Client: My target is the protein component of ribonuclease P from Bacillales: MQRRLRLTNRRDFQTVYRWGKSAANSQFVVYYRRNPNTERFRLGISASKKLGNAVVRNRLRRQIKEIVRLHVDQIQPQHDVIIIARKPSTAQDYWQMEKSLLHVLKRAGLLAGRR

My starting design is an 80-residue minibinder: NSEEERREYSQLGIQALVSLAIKNNVELSQELLVMGADAMQSIKGIRRLYRKLRKKMPRRARRRLRRAYRRLMRKLRRAQ

Backbone model:
């Protein structure tokens, strides 16, 4: 995933949390906010220490980034998007995680259909 | 229709609760953020979020938090 598609600034995270909308399923929470100043979207990933050790958390981040990268053209542009991993996501394989992520993004209205 | 109204009231009401907490220097931990998103799904979630925020708020700010919470709950009951 390209560096300019990343949401890394603490202030930007707080803006999305405070002023954005949210959706959830059992494995993930997504917070999102329109950002007309970006061509695509910016992605933040949050994986708490309570999910497991660094190996577990880094695996989750890598898999989330890969799933998002492969679906970049399906994700609504001009948004800041933060994906928060919940404990049940640690038990998912890649395909289960992909289905679950797409599900929560669809609930958020962030998946562009064939519109 | 009442479902769209309820979602809108929930979004605005939960945002008001979180804004009061931020204004009073409550840190938005991942736990609070998950509770905020879960609150969009149910009245039990809203009640849980309110109780957690109240515990973290200074005493003088708790009255405003309670008023915002009661206003939200009243609106949600009327939208049913």
């Amino acid at each position: 995933m390209q560096r300019r598609l990343r949401l890394t600034n603490r202030r930007d995270f707080q803006t999305v949390y405070r002023w954005g909308k949210s959706a959830a399923n059992s494995q993930f929470v997504v917070y999102y906010r329109r950002n007309p100043n970006t061509e695509r979207f910016r992605l933040g990933i949050s994986a708490s220490k309570k999910l497991g050790n660094a190996v577990v958390r880094n695996r989750l981040r890598r898999q989330i980034k890969e799933i998002v990268r492969l679906h970049v053209d399906q994700i609504q542009p001009q948004h800041d998007v933060i994906i928060i991993a919940r404990k049940p996501s640690t038990a998912q394989d890649y395909w289960q995680m992909e289905k679950s992520l797409l599900h929560v993004l669809k609930r958020a209205g962030l998946l562009a259909g064939r519109r | 229709n009442s479902e769209e109204e309820r979602r809108e009231y929930s979004q605005l009401g939960i945002q008001a609760l979180v804004s009061l907490a931020i204004k009073n220097n409550v840190e938005l931990s991942q736990e609070l953020l998950v509770m905020g998103a879960d609150a969009m799904q149910s009245i039990k979630g809203i009640r849980r979020l309110y109780r957690k925020l109240r515990k973290k708020m200074p005493r003088r700010a708790r009255r405003r938090l309670r008023r915002a919470y009661r206003r939200l709950m009243r609106k949600l009951r009327r939208a049913q």

How does it sit?

Consultant: It uses two helices. On the first, Gln11 and Gln15 hydrogen-bond to the target backbone at Gly20 and Trp19 respectively, and Ile22 rests against target Arg18. On the second, Gln30 hydrogen-bonds around target Ser46, while Leu33, Val34 and Ala37 cover a patch formed by target Tyr17, Val29, Tyr31 and Ile84. Binder Asp38 forms a salt bridge with target Arg86. These structures and the binding effects that follow, however plausible, are computed rather than measured.

Client: If I drop Q11A from the panel, do I miss a better binder?

Consultant: No, predicted binding falls sharply. Binder Gln11 bonds to target Gly20 and lies against Lys21. Alanine has no side-chain amide to offer, and the variant finds no reliable pose, suggesting that glutamine helps anchor the first helix.

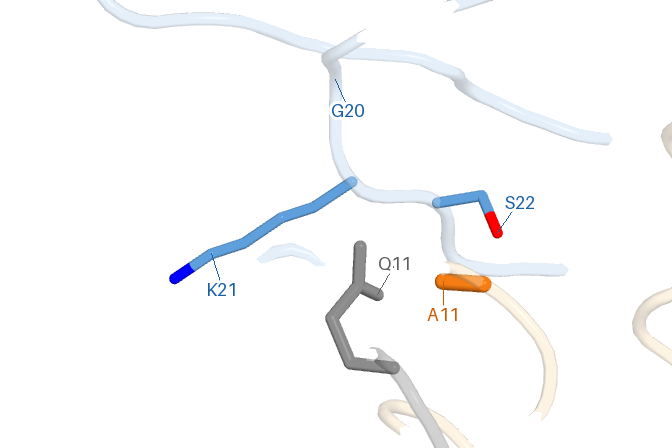
Q11A beside target Gly20, Lys21 and Ser22, with the old side chain gray, the new one orange and target residues blue. Throughout, dashed lines are the polar contacts of just the one model drawn; the text goes by what most predictions agree on, which may be fewer bonds.

Client: What does S19D do to binding?

Consultant: It is predicted to weaken it. Binder Ser19 only grazes target Arg18, whereas aspartate forms a salt bridge with it. Perhaps that pairing fails to repay the cost of stripping water from the charges.

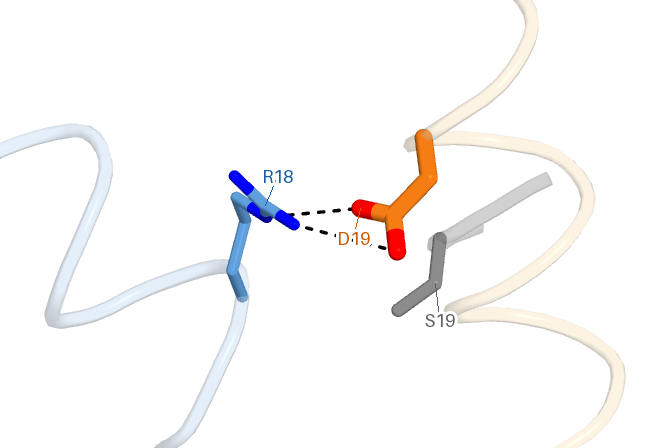
S19D with target Arg18.

Client: Claim: M40K binds better than the reference, our best design so far. Agree or disagree?

Consultant: Disagree; the predictions are about equal. Binder Met40 hardly reaches target Ser22, while lysine hydrogen-bonds to its backbone. However, binder Ala37 loses its backbone bond to target Tyr31, possibly cancelling the benefit.

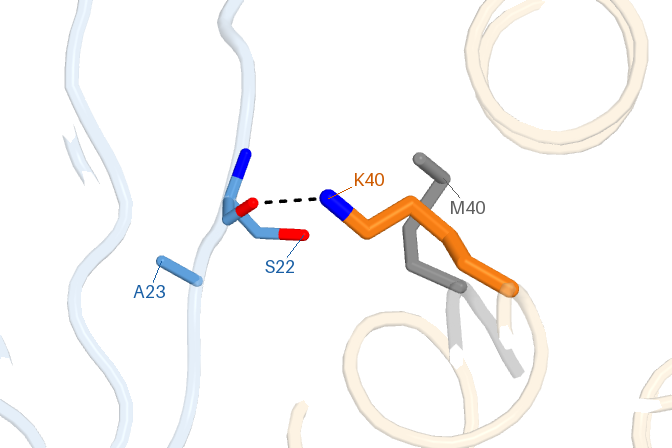
M40K near target Ser22 and Ala23.

Client: What is the net effect of D38N?

Consultant: No net effect is predicted. Neutral asparagine gives up the salt bridge and merely brushes target Ala24 and Arg86, while binder Val34 gains packing against that arginine. The charge seems dispensable here.

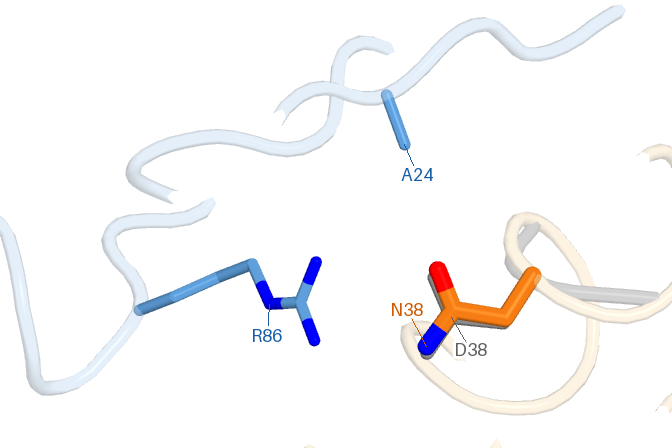
D38N with target Ala24 and Arg86.

Client: Is L28F a gain or a loss, in your view?

Consultant: A loss, as modelled. In the binder's loop, phenylalanine presses against target Tyr17, which leucine only skims. But binder Gln15 loses its bond to target Trp19, and binder Gln30 its contacts with target Ile84 and Ala85. Despite some new packing elsewhere, the bulky ring may unsettle both helices.

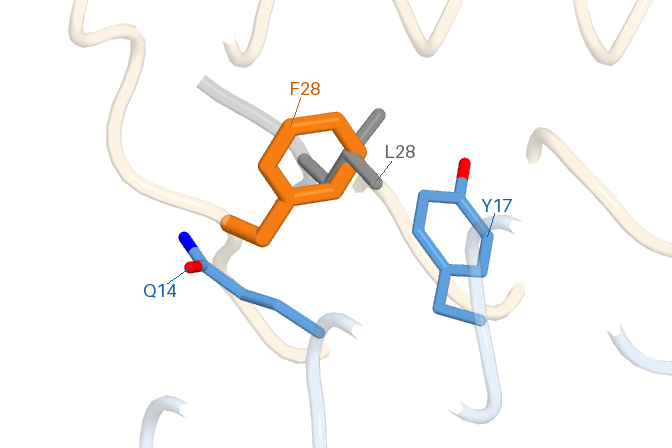
L28F beside target Gln14 and Tyr17.

Client: Would leaving out I22L mean missing a better binder?

Consultant: No, binding is expected to decline. Leucine keeps the contact with target Arg18 and adds Gln14, but binder Gln11 and Gln15 lose their bonds to the target backbone. Its different branching may shift the helix, trading polar anchors for extra packing.

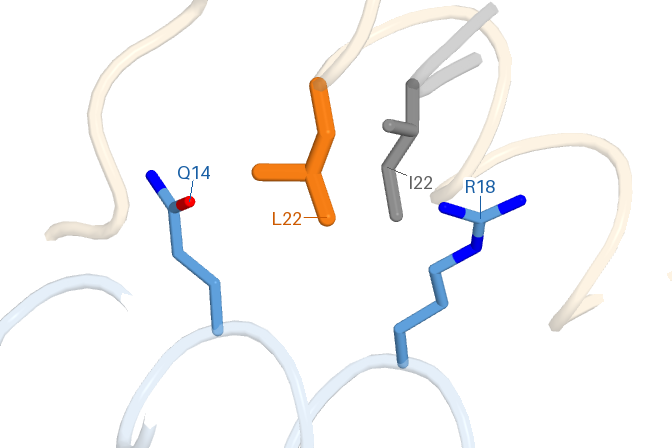
I22L with target Gln14 and Arg18.

Client: What does V18L do to binding?

Consultant: It strengthens predicted binding, and this variant becomes the reference. Binder Val18 has no consistent target contact, while the longer leucine reaches target Tyr31, plausibly filling a hydrophobic gap. Binder Ile22 also gains target Tyr17, and binder Gln11 switches its backbone partner from target Gly20 to Ser22.

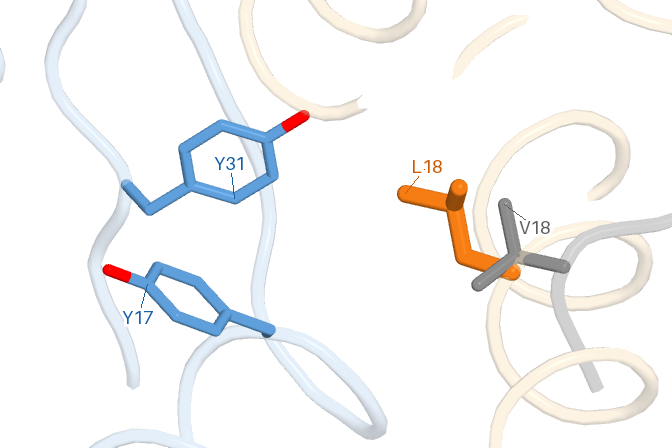
V18L near target Tyr17 and Tyr31.

Client: Claim: Q41M improves on this new reference. Agree or disagree?

Consultant: Disagree; it is predicted to bind worse. Either side chain makes only glancing contact with target Arg107, so the local contacts don't explain it. Farther away, binder Gln30 loses its bonds to the backbone of target Ser48 and Ala85, which may contribute.

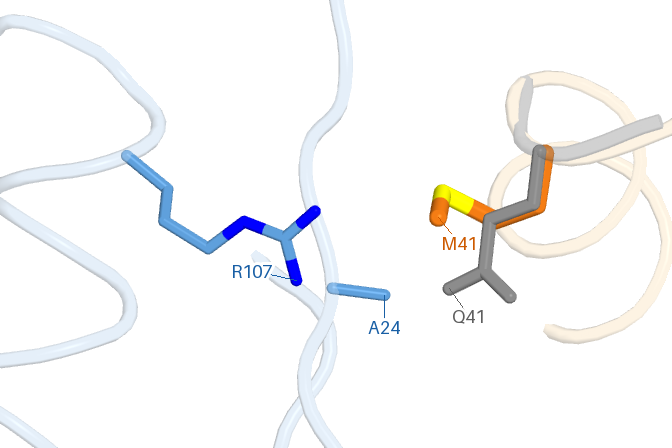
Q41M with target Ala24 and Arg107.

Client: What is the net effect of putting Q30D into the reference?

Consultant: A net gain in computed binding, so it is carried forward with V18L. Aspartate keeps the hydrogen bonds to target Ser46 and Ser48 and the packing against Ser48 and Ile84, giving up the bond to Ala85. Binder Glu31 gains a salt bridge with target Lys50, while binder Ser19 and Val34 settle against target Arg18 and Arg86 respectively. The shorter side chain may allow a closer fit.

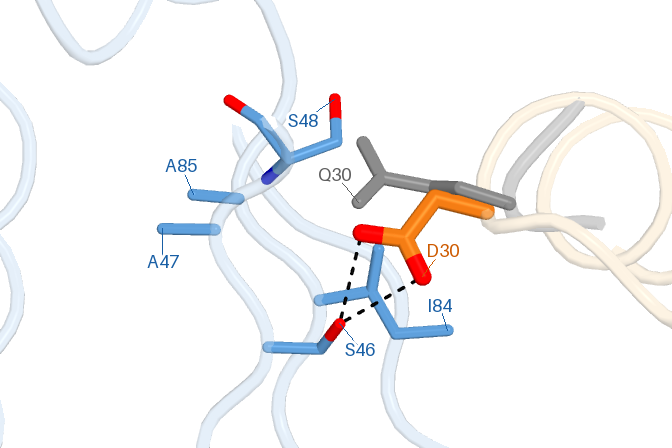
Q30D among target Ser46, Ala47, Ser48, Ile84 and Ala85.

Client: Would you call I22E a gain or a loss?

Consultant: A predicted loss. Glutamate forms a salt bridge with target Arg18 but loses isoleucine's packing against Tyr17. Binder Leu18 and Ala37 also lose contacts with target Tyr31. Since leucine fares worse too, isoleucine's shape probably matters alongside its hydrophobicity.

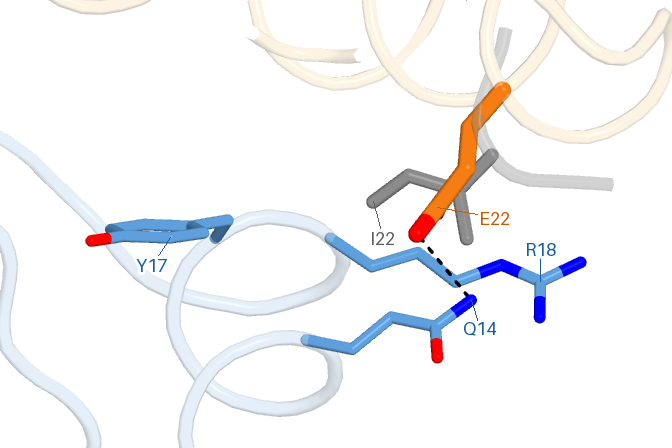
I22E beside target Gln14, Tyr17 and Arg18.

Client: If I drop E31L, do I miss a better binder?

Consultant: No, modelled binding declines steeply. Leucine cannot replace the salt bridge to target Lys50 and scarcely meets that residue. Binder Gln11 and Gln15 also lose their packing against target Lys21 and Trp19, so the charge pair may help position the whole binder.

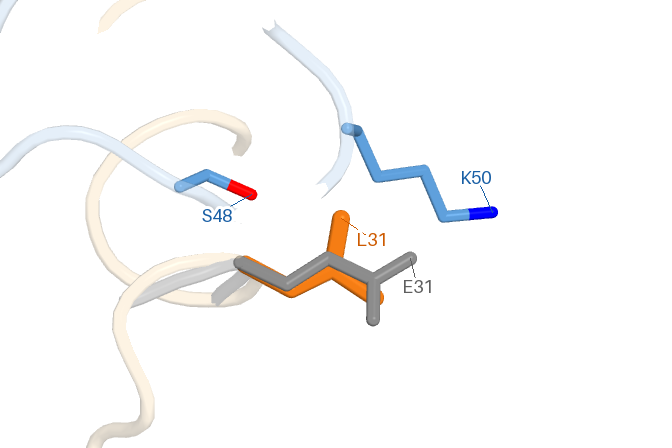
E31L near target Ser48 and Lys50, with the old binder laid onto the new pose.

Client: What does E27R do to binding?

Consultant: Nothing notable; predicted binding holds steady. Glu27, in the binder's loop, pairs with target Arg10, while arginine finds no lasting partner. That salt bridge apparently contributes little.

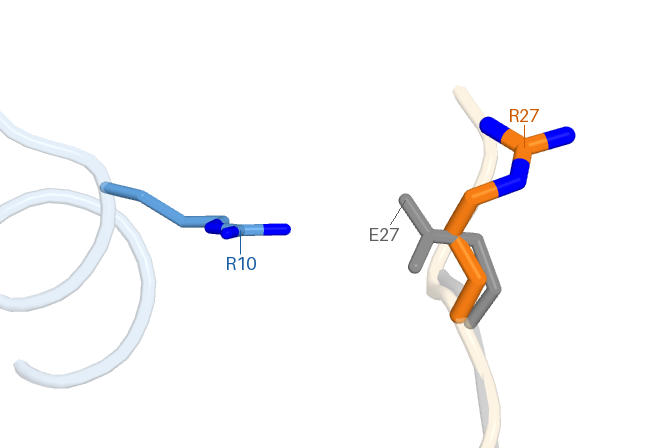
E27R with target Arg10.

Client: Claim: D38E binds better than the reference. Agree or disagree?

Consultant: Disagree; computed binding is about equal. The longer acid keeps the salt bridge with target Arg86. Together with the asparagine trial, this suggests a tolerant position.

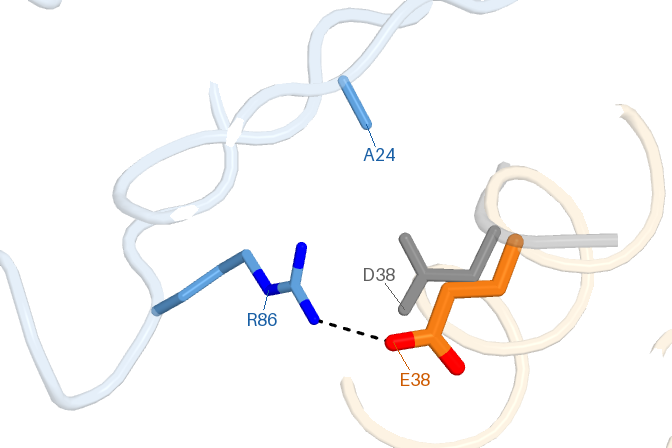
D38E beside target Ala24 and Arg86.

Client: What is the net effect of A37E?

Consultant: A large net loss in predicted binding. Binder Ala37 sits against target Val29, with its backbone bonded to Tyr31. Glutamate keeps the valine contact, spreads over target Ser22, Ala23 and Ala24, and hydrogen-bonds to the serine. Yet both it and binder Leu18 lose contact with target Tyr31. A larger, charged group probably fits this snug site poorly.

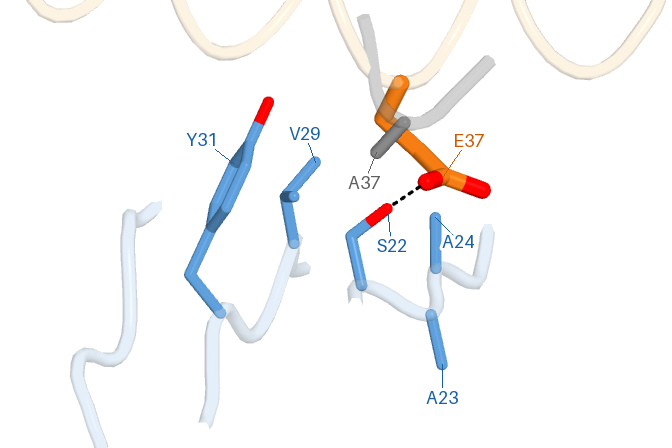
A37E among target Ser22, Ala23, Ala24, Val29 and Tyr31.

Client: Is E31I a gain or a loss, in your view?

Consultant: A heavy predicted loss, with no dependable pose to inspect. Like leucine, isoleucine removes the charge that pairs with target Lys50, supporting the inference that the binder needs an acid here.

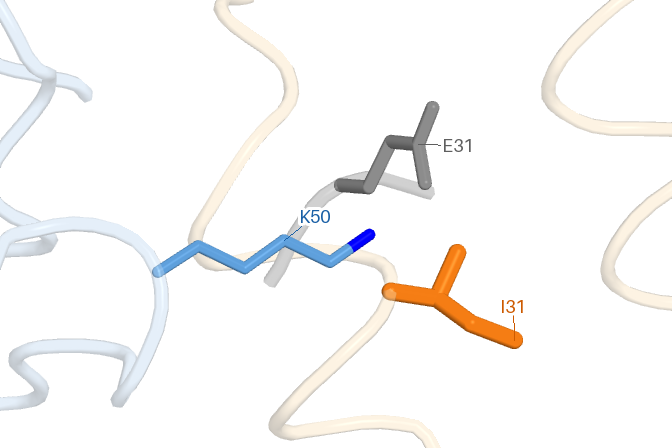
E31I with target Lys50.

Client: Would dropping K23E mean missing a better binder?

Consultant: No, it is expected to bind about the same. Binder Lys23 puts a positive charge near target Arg18. Glutamate removes that mismatch but hardly engages the arginine, so the repulsion is probably mild, perhaps screened by water.

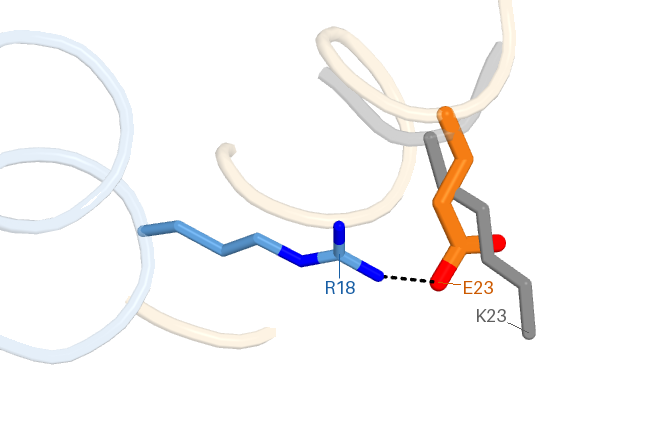
K23E near target Arg18.

Client: What does Q15N do to binding?

Consultant: It strengthens predicted binding and joins the reference. Before the substitution, binder Gln15 rests against target Trp19. The shorter asparagine instead lies against target Arg18 and hydrogen-bonds to the backbone of Gly20. Binder Ile22 gains target Gln14, although binder Leu18 leaves target Tyr31. A better-placed amide may outweigh that loss.

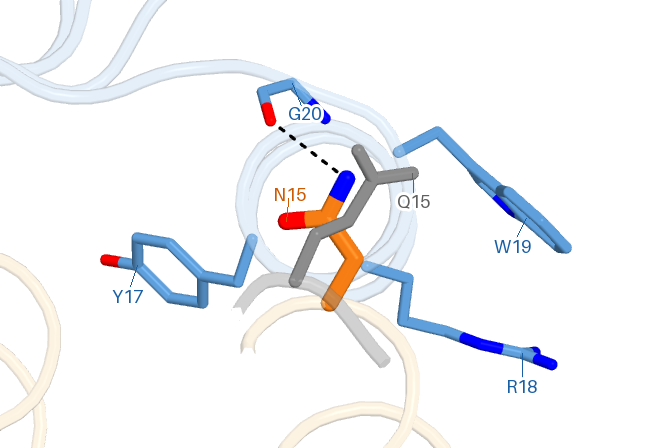
Q15N beside target Tyr17, Arg18, Trp19 and Gly20.

Client: Claim: L28M improves on that reference. Agree or disagree?

Consultant: Disagree; they are about equal in the predictions, so the reference stays. Binder Leu28 now sits against target Tyr17, and methionine does likewise. A flexible chain seems tolerated where the rigid phenylalanine ring, tried in an earlier design, is not.

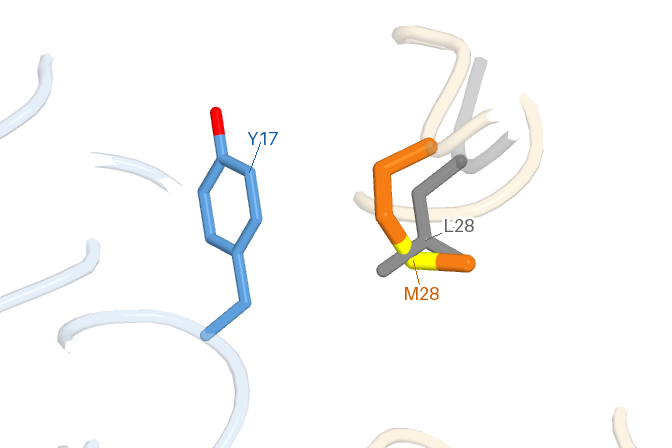
L28M with target Tyr17.

Client: Which design comes out best overall?

Consultant: The one carrying V18L, Q30D and Q15N, which has a confidently modelled interface and is predicted to bind far better than the start: NSEEERREYSQLGINALLSLAIKNNVELSDELLVMGADAMQSIKGIRRLYRKLRKKMPRRARRRLRRAYRRLMRKLRRAQ

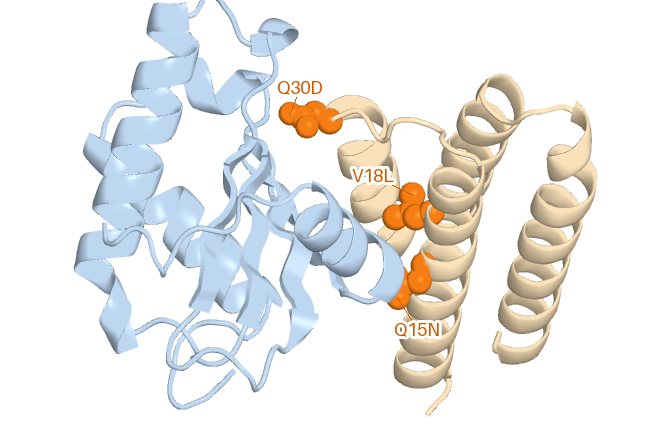
The whole final complex, with the target pale blue, the binder pale orange and side chains that differ from the start as orange spheres.

Client: What does this target want from a binder?

Consultant: On the binder's first helix, the predictions favor amides that reach the backbone of target Gly20, namely Gln11 and Asn15, with Ile22 against target Gln14 and Arg18. They prefer leucine to valine at binder position 18, although its contact with target Tyr31 is absent from the final design.

On the second helix, they favor a short acid, Asp30, at target Ser46 and Ser48, and Glu31 opposite target Lys50. Binder Leu33, Val34 and the small Ala37 cover the hydrophobic patch, though no trial tests the first two. Binder positions 23, 27, 38 and 40 tolerate the substitutions tried.

The predictions argue against trimming binder Gln11 to alanine, making Glu31 hydrophobic, or putting a large, charged group at position 37. They also disfavor leucine at binder position 22, phenylalanine at 28, methionine at 41, and acids at 19 or 22, even though those acids pair with target Arg18. Overall, they favor small adjustments in side-chain length that improve the fit while preserving the polar anchors.